Biochemist: The target is dodecin: MSMLKVIEVLAESDKSWEDAAQYAVNKANDSVRNVRSIYIKNFEAQVEKGKIKKYRINAKISFVLDG

The starting nanobody, numbered sequentially along its chain, is: QVQLVESGGGLVQAGGSLRLSCAASGRTDDISIMGWYRQAPGKQRELVAAILTGGRTLYGDFVKGRFTISRGNAKNTVYLQMNSLSVEDTAVYYCAASDDRVILGIDGLRNQMDYWGQGTQVTVSS

Predicted structure:
Amino acid sequence: MSMLKVIEVLAESDKSWEDAAQYAVNKANDSVRNVRSIYIKNFEAQVEKGKIKKYRINAKISFVLDG
Amino acid sequence: QVQLVESGGGLVQAGGSLRLSCAASGRTDDISIMGWYRQAPGKQRELVAAILTGGRTLYGDFVKGRFTISRGNAKNTVYLQMNSLSVEDTAVYYCAASDDRVILGIDGLRNQMDYWGQGTQVTVSS
């Protein structure tokens, strides 16, 4: 019997929201097994002098507990 | 190379409030995440709140809007405003910091933070 678990994640990147999400998944893989999905709750970016400098996400990552 | 000093802990009545402070010193230029964890006797250390340099925050599920993490005027100081305290909030509260750019809101797994303070006791009495 498998159980789906969800954790909240906060991440940022100098490159893109996609890079922030991928980095978050990579870090989750270091901490839990069987990562299944990432659901991005919020996209945000820091703007400076008309340019985006930091890409930030608040997300939920799901994974499956197995025995 | 980074030292974290907590203050503001103590004894408080249930329903009351406390404000914890944490000051970082040393090589702080690369610190991207600061935050608070807590540990009650016999329990795992759990994330209370974290804040990125840009101001985004993450809270543990048990917080339910009662606590607020914020930054001071200096980038190297964070605060935890704790309101509506209950006996279940009794724990040692630790300031923590990291130069990583991600924080996972998960309890009982590997430490995500590189630097830790010595902790400050918060005791909530009924």

Structural biologist: All the structures and binding outcomes we discuss are computed predictions, and none is a measurement.

Biochemist: What does T57P do in the binder's CDR2?

Structural biologist: It ranks higher than the start and becomes the incumbent. Like threonine, proline only grazes target Leu10 and Asn58. Nearby, however, binder Leu52 now meets target Ala11 and Arg56, and binder Thr53 gains a backbone hydrogen bond to that arginine. Proline's restricted backbone may hold the loop in a shape that suits its neighbors.

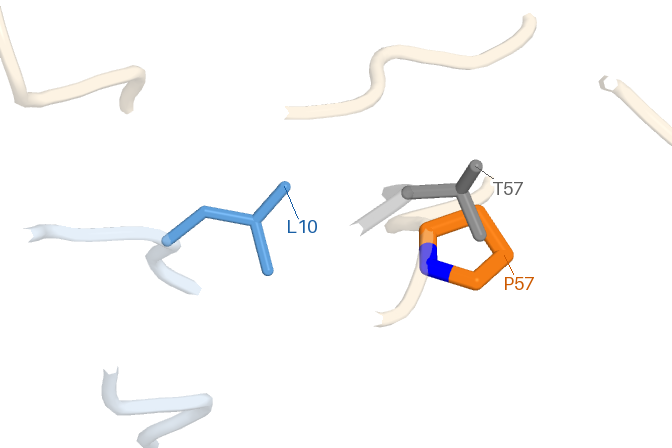
T57P beside target Leu10, with the old side chain gray, the new one orange and target residues blue. In every panel, a dashed line is a polar contact in that particular model; some don't hold up in repeat predictions, and the text doesn't count them.

Biochemist: And T53W, in the same loop?

Structural biologist: Predicted affinity falls sharply, so Thr53 stays. Threonine makes the backbone hydrogen bond to target Arg56, whereas the tryptophan variant cannot be placed reliably on dodecin. Crowding by the large ring is plausible, but only an inference.

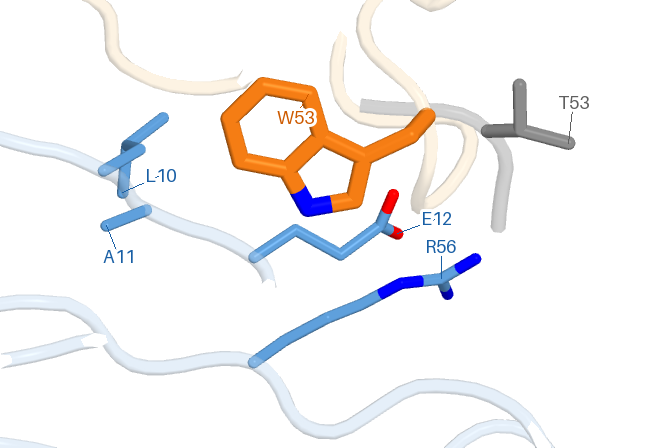
T53W with target Leu10, Ala11, Glu12 and Arg56.

Biochemist: How does L104T fare in CDR3?

Structural biologist: It ranks lower and is dropped. Leucine lies against Ile7 and Val9 on a target strand and Lys27 and Ala28 on the helix. Threonine yields no dependable binding arrangement; it is probably too short and polar for this largely hydrophobic groove.

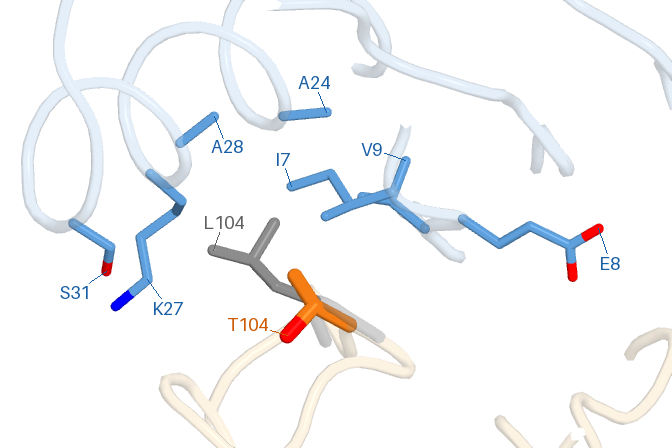
L104T among target Ile7, Val9, Lys27 and Ala28.

Biochemist: What about R56S in the binder's CDR2?

Structural biologist: The ranking hardly moves, and the incumbent keeps arginine. That side chain touches target Asn42 and forms a salt bridge with Glu44. Serine instead hydrogen-bonds to Glu44, including through the backbone, while binder Leu109 loses touch with target Ser31. The new polar contacts may roughly offset the losses.

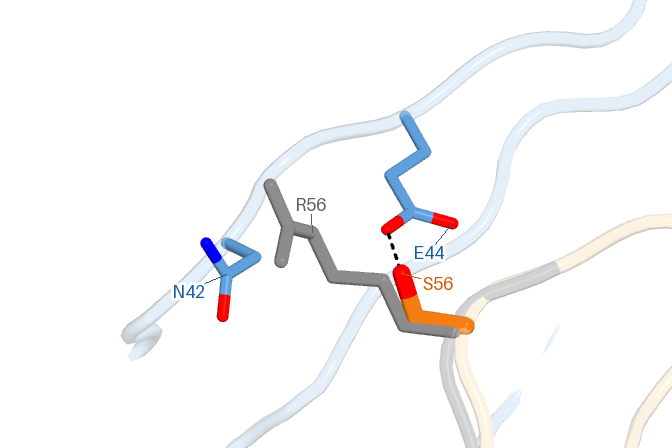
R56S beside target Asn42 and Glu44.

Biochemist: Suppose I51Y in CDR2 comes together with I103A in CDR3?

Structural biologist: The pair is computed to be strongly unfavorable, and neither is kept. Binder Ile51 only brushes target Leu10, but Ile103 rests against it and pairs with its backbone. The double mutant has no trustworthy pose. Alanine might remove hydrophobic support, or tyrosine might distort CDR2; this round cannot separate them.

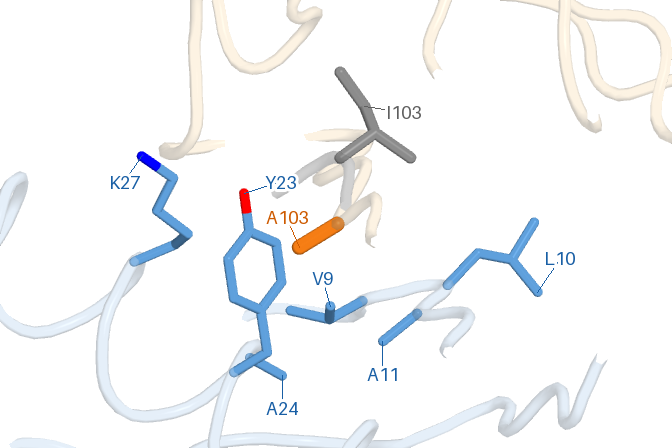
I103A with target Val9, Leu10 and Ala11.

Biochemist: What happens with I106Y in CDR3?

Structural biologist: Predicted affinity is essentially unchanged, so the incumbent stands. Isoleucine contacts target Ile7, while tyrosine also reaches Lys5, Val32 and Phe63. Meanwhile, binder Leu52 loses contact with target Arg56. A broader footprint does not automatically improve a design.

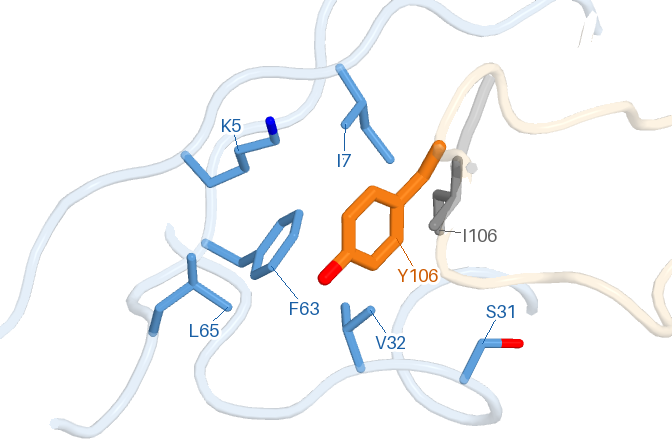
I106Y among target Lys5, Ile7, Val32 and Phe63.

Biochemist: And L104F?

Structural biologist: This variant is predicted to bind more tightly and takes over as incumbent. Phenylalanine meets the same target residues as leucine: Ile7, Val9, Lys27 and Ala28. Its larger nonpolar surface probably fills the groove more fully, which also fits the loss with small, polar threonine.

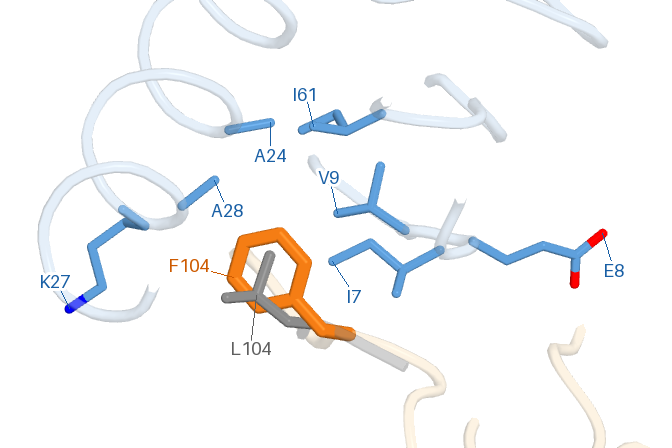
L104F among target Ile7, Val9, Lys27 and Ala28.

Biochemist: What does R101S do in CDR3?

Structural biologist: It is expected to hurt, so Arg101 remains. Serine preserves the hydrogen bonds to the backbone of target Glu12 and still lies against that residue. It lacks arginine's salt bridge to target Asp19 and contact with Tyr23, suggesting that reach and positive charge help engage the helix.

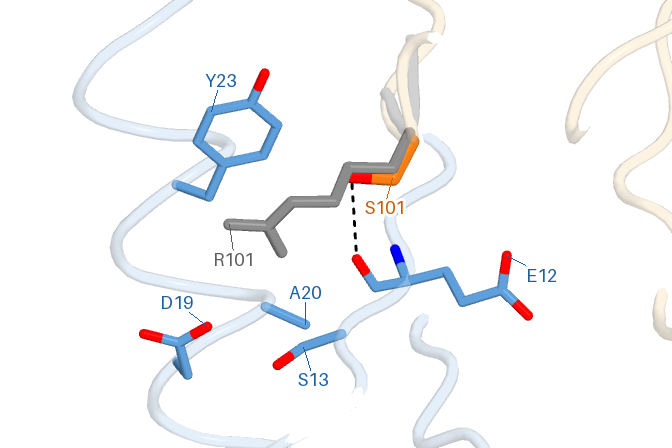
R101S with target Glu12, Asp19 and Tyr23.

Biochemist: How about L58V in CDR2?

Structural biologist: It ranks far lower and is discarded. Leucine spans Glu8, Val9 and Leu10 on the target strand, and with valine the complex becomes uncertain. Both are hydrophobic, but valine is shorter and branches closer to the backbone, so it may be unable to cover that surface.

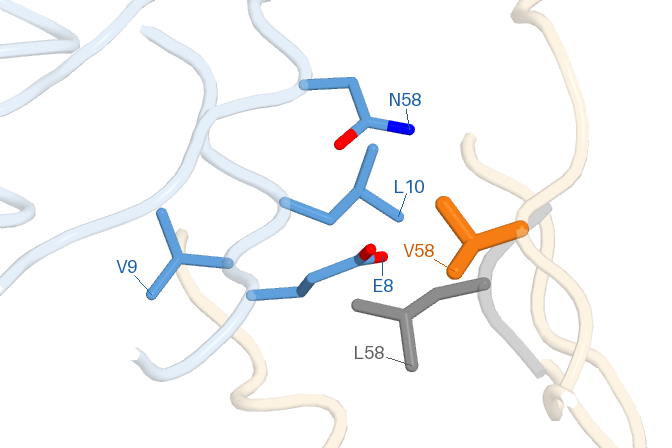
L58V beside target Glu8, Val9, Leu10 and Asn58.

Biochemist: What does I106Y do now that the binder carries Phe104?

Structural biologist: Predicted affinity rises, and Tyr106 joins the incumbent. Where isoleucine meets only target Ile7, the aromatic ring also reaches Lys5 and Phe63. The same mutation is neutral alongside Leu104, so Phe104 may position the loop to make better use of tyrosine.

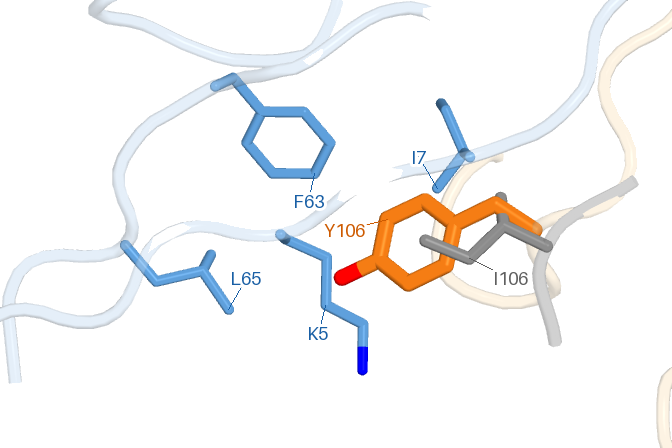
I106Y with target Lys5, Ile7, Phe63 and Leu65.

Biochemist: And D100Y, also in CDR3?

Structural biologist: It is predicted to bind much more weakly, so Asp100 stays. Aspartate lies against target Tyr23, hydrogen-bonds to it and forms a salt bridge with Lys27. Tyrosine scarcely reaches either. Binder Leu109 gains contact with target Ile7 and binder Leu58 loses target Val9, but the missing polar interactions seem the likeliest cause.

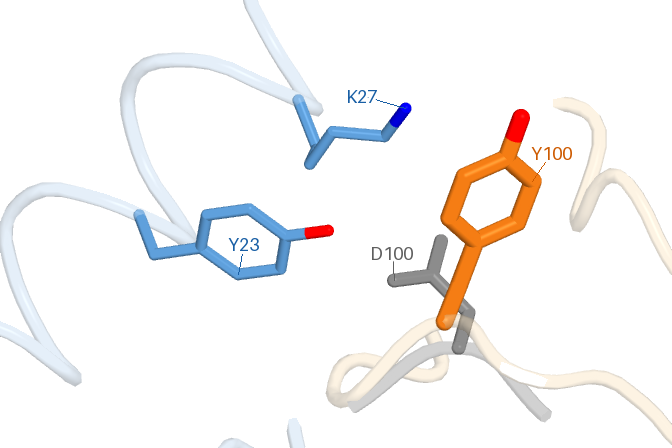
D100Y beside target Tyr23 and Lys27.

Biochemist: Where does Y106V land?

Structural biologist: It ranks far lower than the incumbent, which retains tyrosine. The ring's contacts with target Lys5, Ile7 and Phe63 disappear, and valine finds no lasting partner, probably because it is too short. Binder Leu109 picks up target Ile7, apparently without making up the difference.

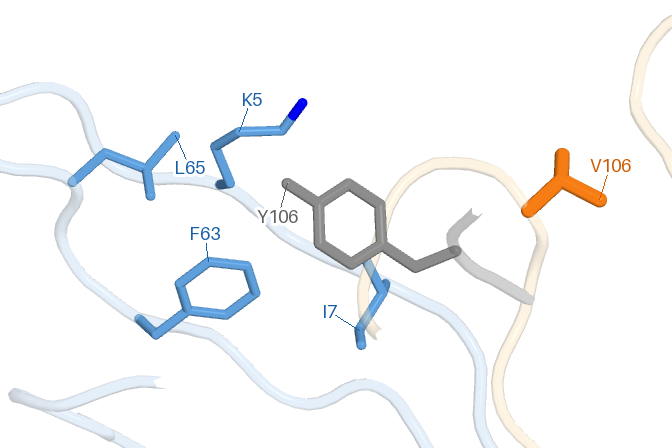
Y106V with target Lys5, Ile7 and Phe63.

Biochemist: What about L109W, further along CDR3?

Structural biologist: It is computed to be about neutral and is not adopted. Leucine touches target Ser31, while tryptophan adds Ile7, Ala28 and Val32. However, binder Tyr106 loses target Phe63, so the bulky rings may compete for neighboring space.

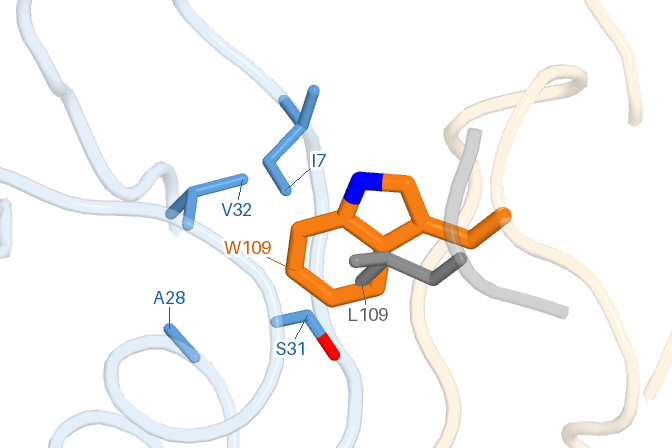
L109W among target Ile7, Ala28, Ser31 and Val32.

Biochemist: Back in CDR2, what does P57V do?

Structural biologist: Predicted affinity falls, and proline stays. Neither residue does more than skim the target. With valine, though, binder Leu52 loses target Ala11 and binder Thr53 loses its backbone hydrogen bond to target Arg56. Both contacts arrive with proline, supporting the idea that it shapes the loop.

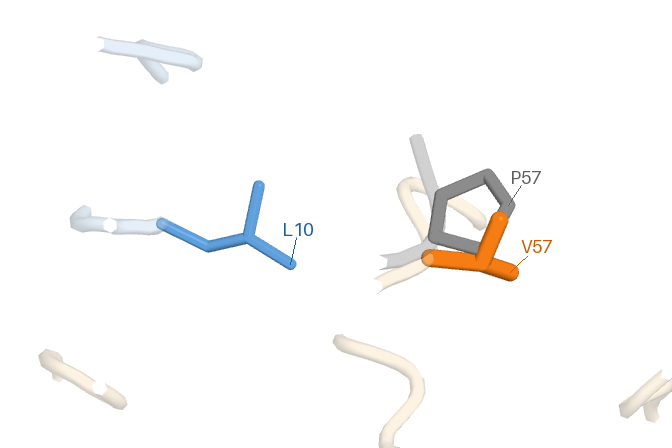
P57V beside target Leu10.

Biochemist: How do L58Y and D100Y fare together?

Structural biologist: They are expected to hurt badly, and both are dropped. No reliable pose shows what becomes of binder Leu58's contacts along the target strand or Asp100's bonds to the helix. D100Y is already very unfavorable alone, so this round says little about tyrosine at 58.

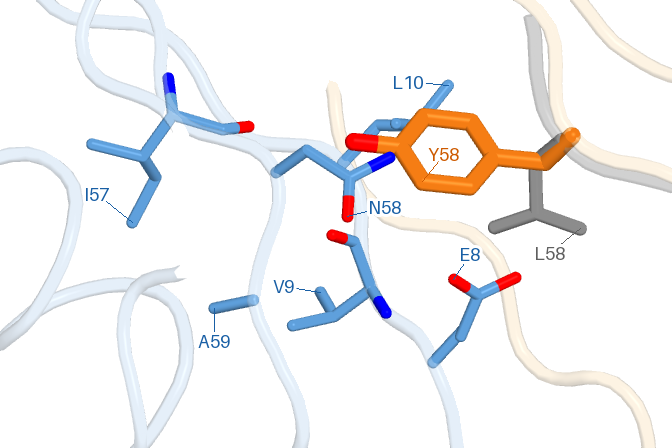
L58Y, laid onto the earlier design's pose, with target Glu8, Val9 and Leu10.

Biochemist: And L109I?

Structural biologist: That mutation is computed to be favorable and enters the incumbent. Leucine and isoleucine both sit against target Ser31, so the contacts do not explain the gain.

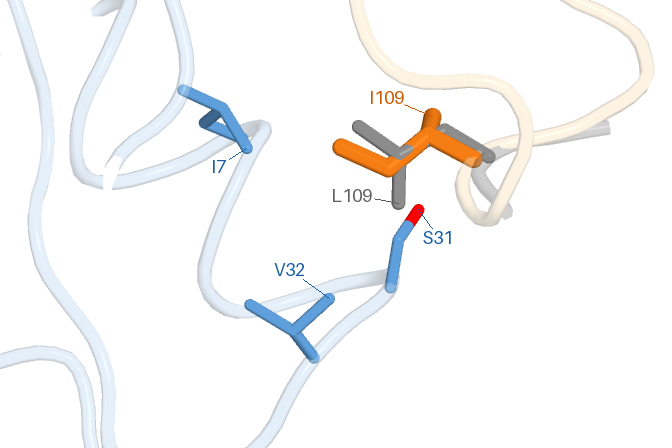
L109I with target Ile7, Ser31 and Val32.

Biochemist: What happens with S32R in CDR1 plus G55Y in CDR2?

Structural biologist: The pair ranks higher, and both carry forward. Binder Ser32 only grazes target Glu12, whereas arginine forms a salt bridge with it, albeit near the target's positive Lys54. Binder Gly55 hardly meets target Glu44 and Arg56; tyrosine lies against both and Ile57, and hydrogen-bonds to the backbone of target Asn58.

Elsewhere, binder Arg56 shifts its packing from target Asn42 to Leu10 and Asn58, and binder Phe104 adds target Ala24. Either mutation, or both, could account for the gain.

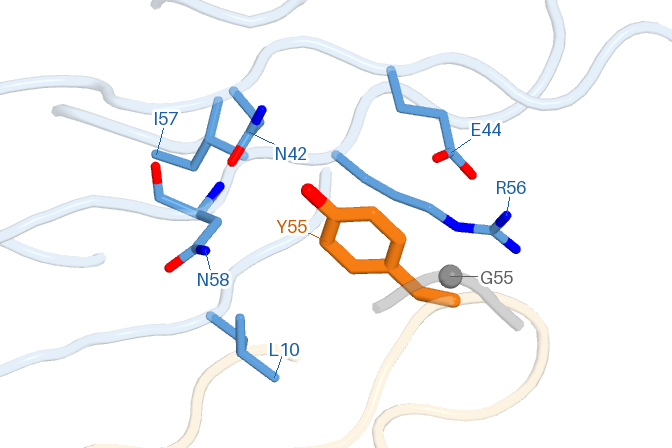
G55Y among target Glu44, Arg56, Ile57 and Asn58.

Biochemist: How does Y106I fare in this background?

Structural biologist: It is predicted to bind more weakly, so tyrosine remains. Isoleucine keeps target Ile7 but gives up Lys5 and Phe63. Binder Leu52 also loses target Ala11, and binder Arg110 loses its contact and backbone hydrogen bond with target Ser31. The ring may therefore support the interface beyond its own patch.

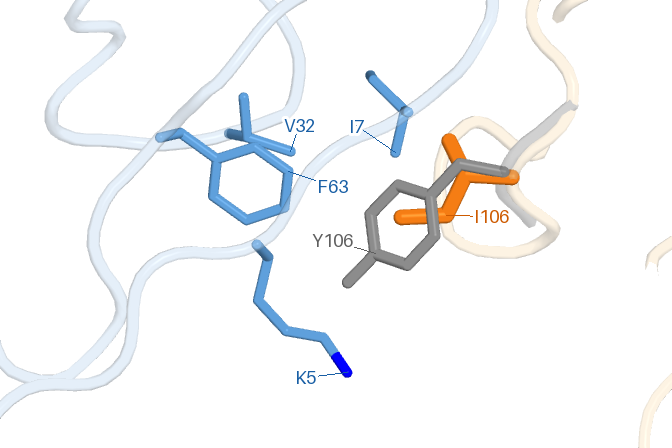
Y106I with target Lys5, Ile7, Val32 and Phe63.

Biochemist: What about Y55R?

Structural biologist: It ranks lower and is set aside. Tyrosine's contacts with target Glu44, Arg56, Ile57 and Asn58 give way to a positive charge near target Arg56, which probably repels it. Binder Thr53 gains a hydrogen bond to target Glu12, but binder Gly54 loses its backbone bond to target Arg56, and binder Ile109 loses target Ala28. This favors tyrosine over arginine without isolating its advantage over glycine.

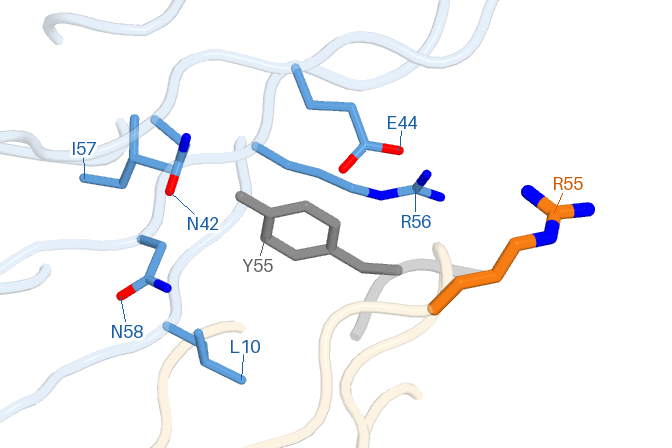
Y55R among target Glu44, Arg56, Ile57 and Asn58.

Biochemist: Which design is best overall?

Structural biologist: The incumbent carrying S32R, G55Y, T57P, L104F, I106Y and L109I. It ranks far higher than the start, and its interface is predicted with confidence.

Its sequence is: QVQLVESGGGLVQAGGSLRLSCAASGRTDDIRIMGWYRQAPGKQRELVAAILTGYRPLYGDFVKGRFTISRGNAKNTVYLQMNSLSVEDTAVYYCAASDDRVIFGYDGIRNQMDYWGQGTQVTVSS

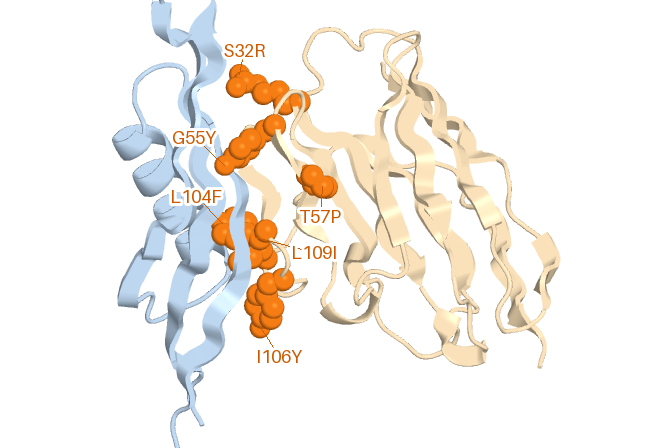
The final complex, with dodecin pale blue, the binder pale orange and side chains that differ from the start as orange spheres.

Biochemist: So what does this target want from a binder?

Structural biologist: The predictions favor a CDR3 whose backbone at 101, 103 and 105 pairs with the target strand at Glu12, Leu10 and Glu8. Around that pairing, they favor complementary charges facing the helix: binder Asp100 for target Lys27, and binder Arg101 for target Asp19. A large hydrophobic ring at 104 suits the groove between strand and helix. With it in place, tyrosine is preferred at 106, covering target Lys5, Ile7 and Phe63, and isoleucine at 109.

In CDR2, they favor leucine's reach at 58 and proline at 57, probably for loop shape. Tyrosine at 55 and CDR1's arginine at 32 are favored as a pair, while binder position 56 accepts either arginine or serine.

They argue against tryptophan at 53, arginine at 55, valine at 57, a small polar residue at 104, and I51Y combined with I103A. They also disfavor shortening 58 or 106 and giving up the salt bridges at 100 or 101.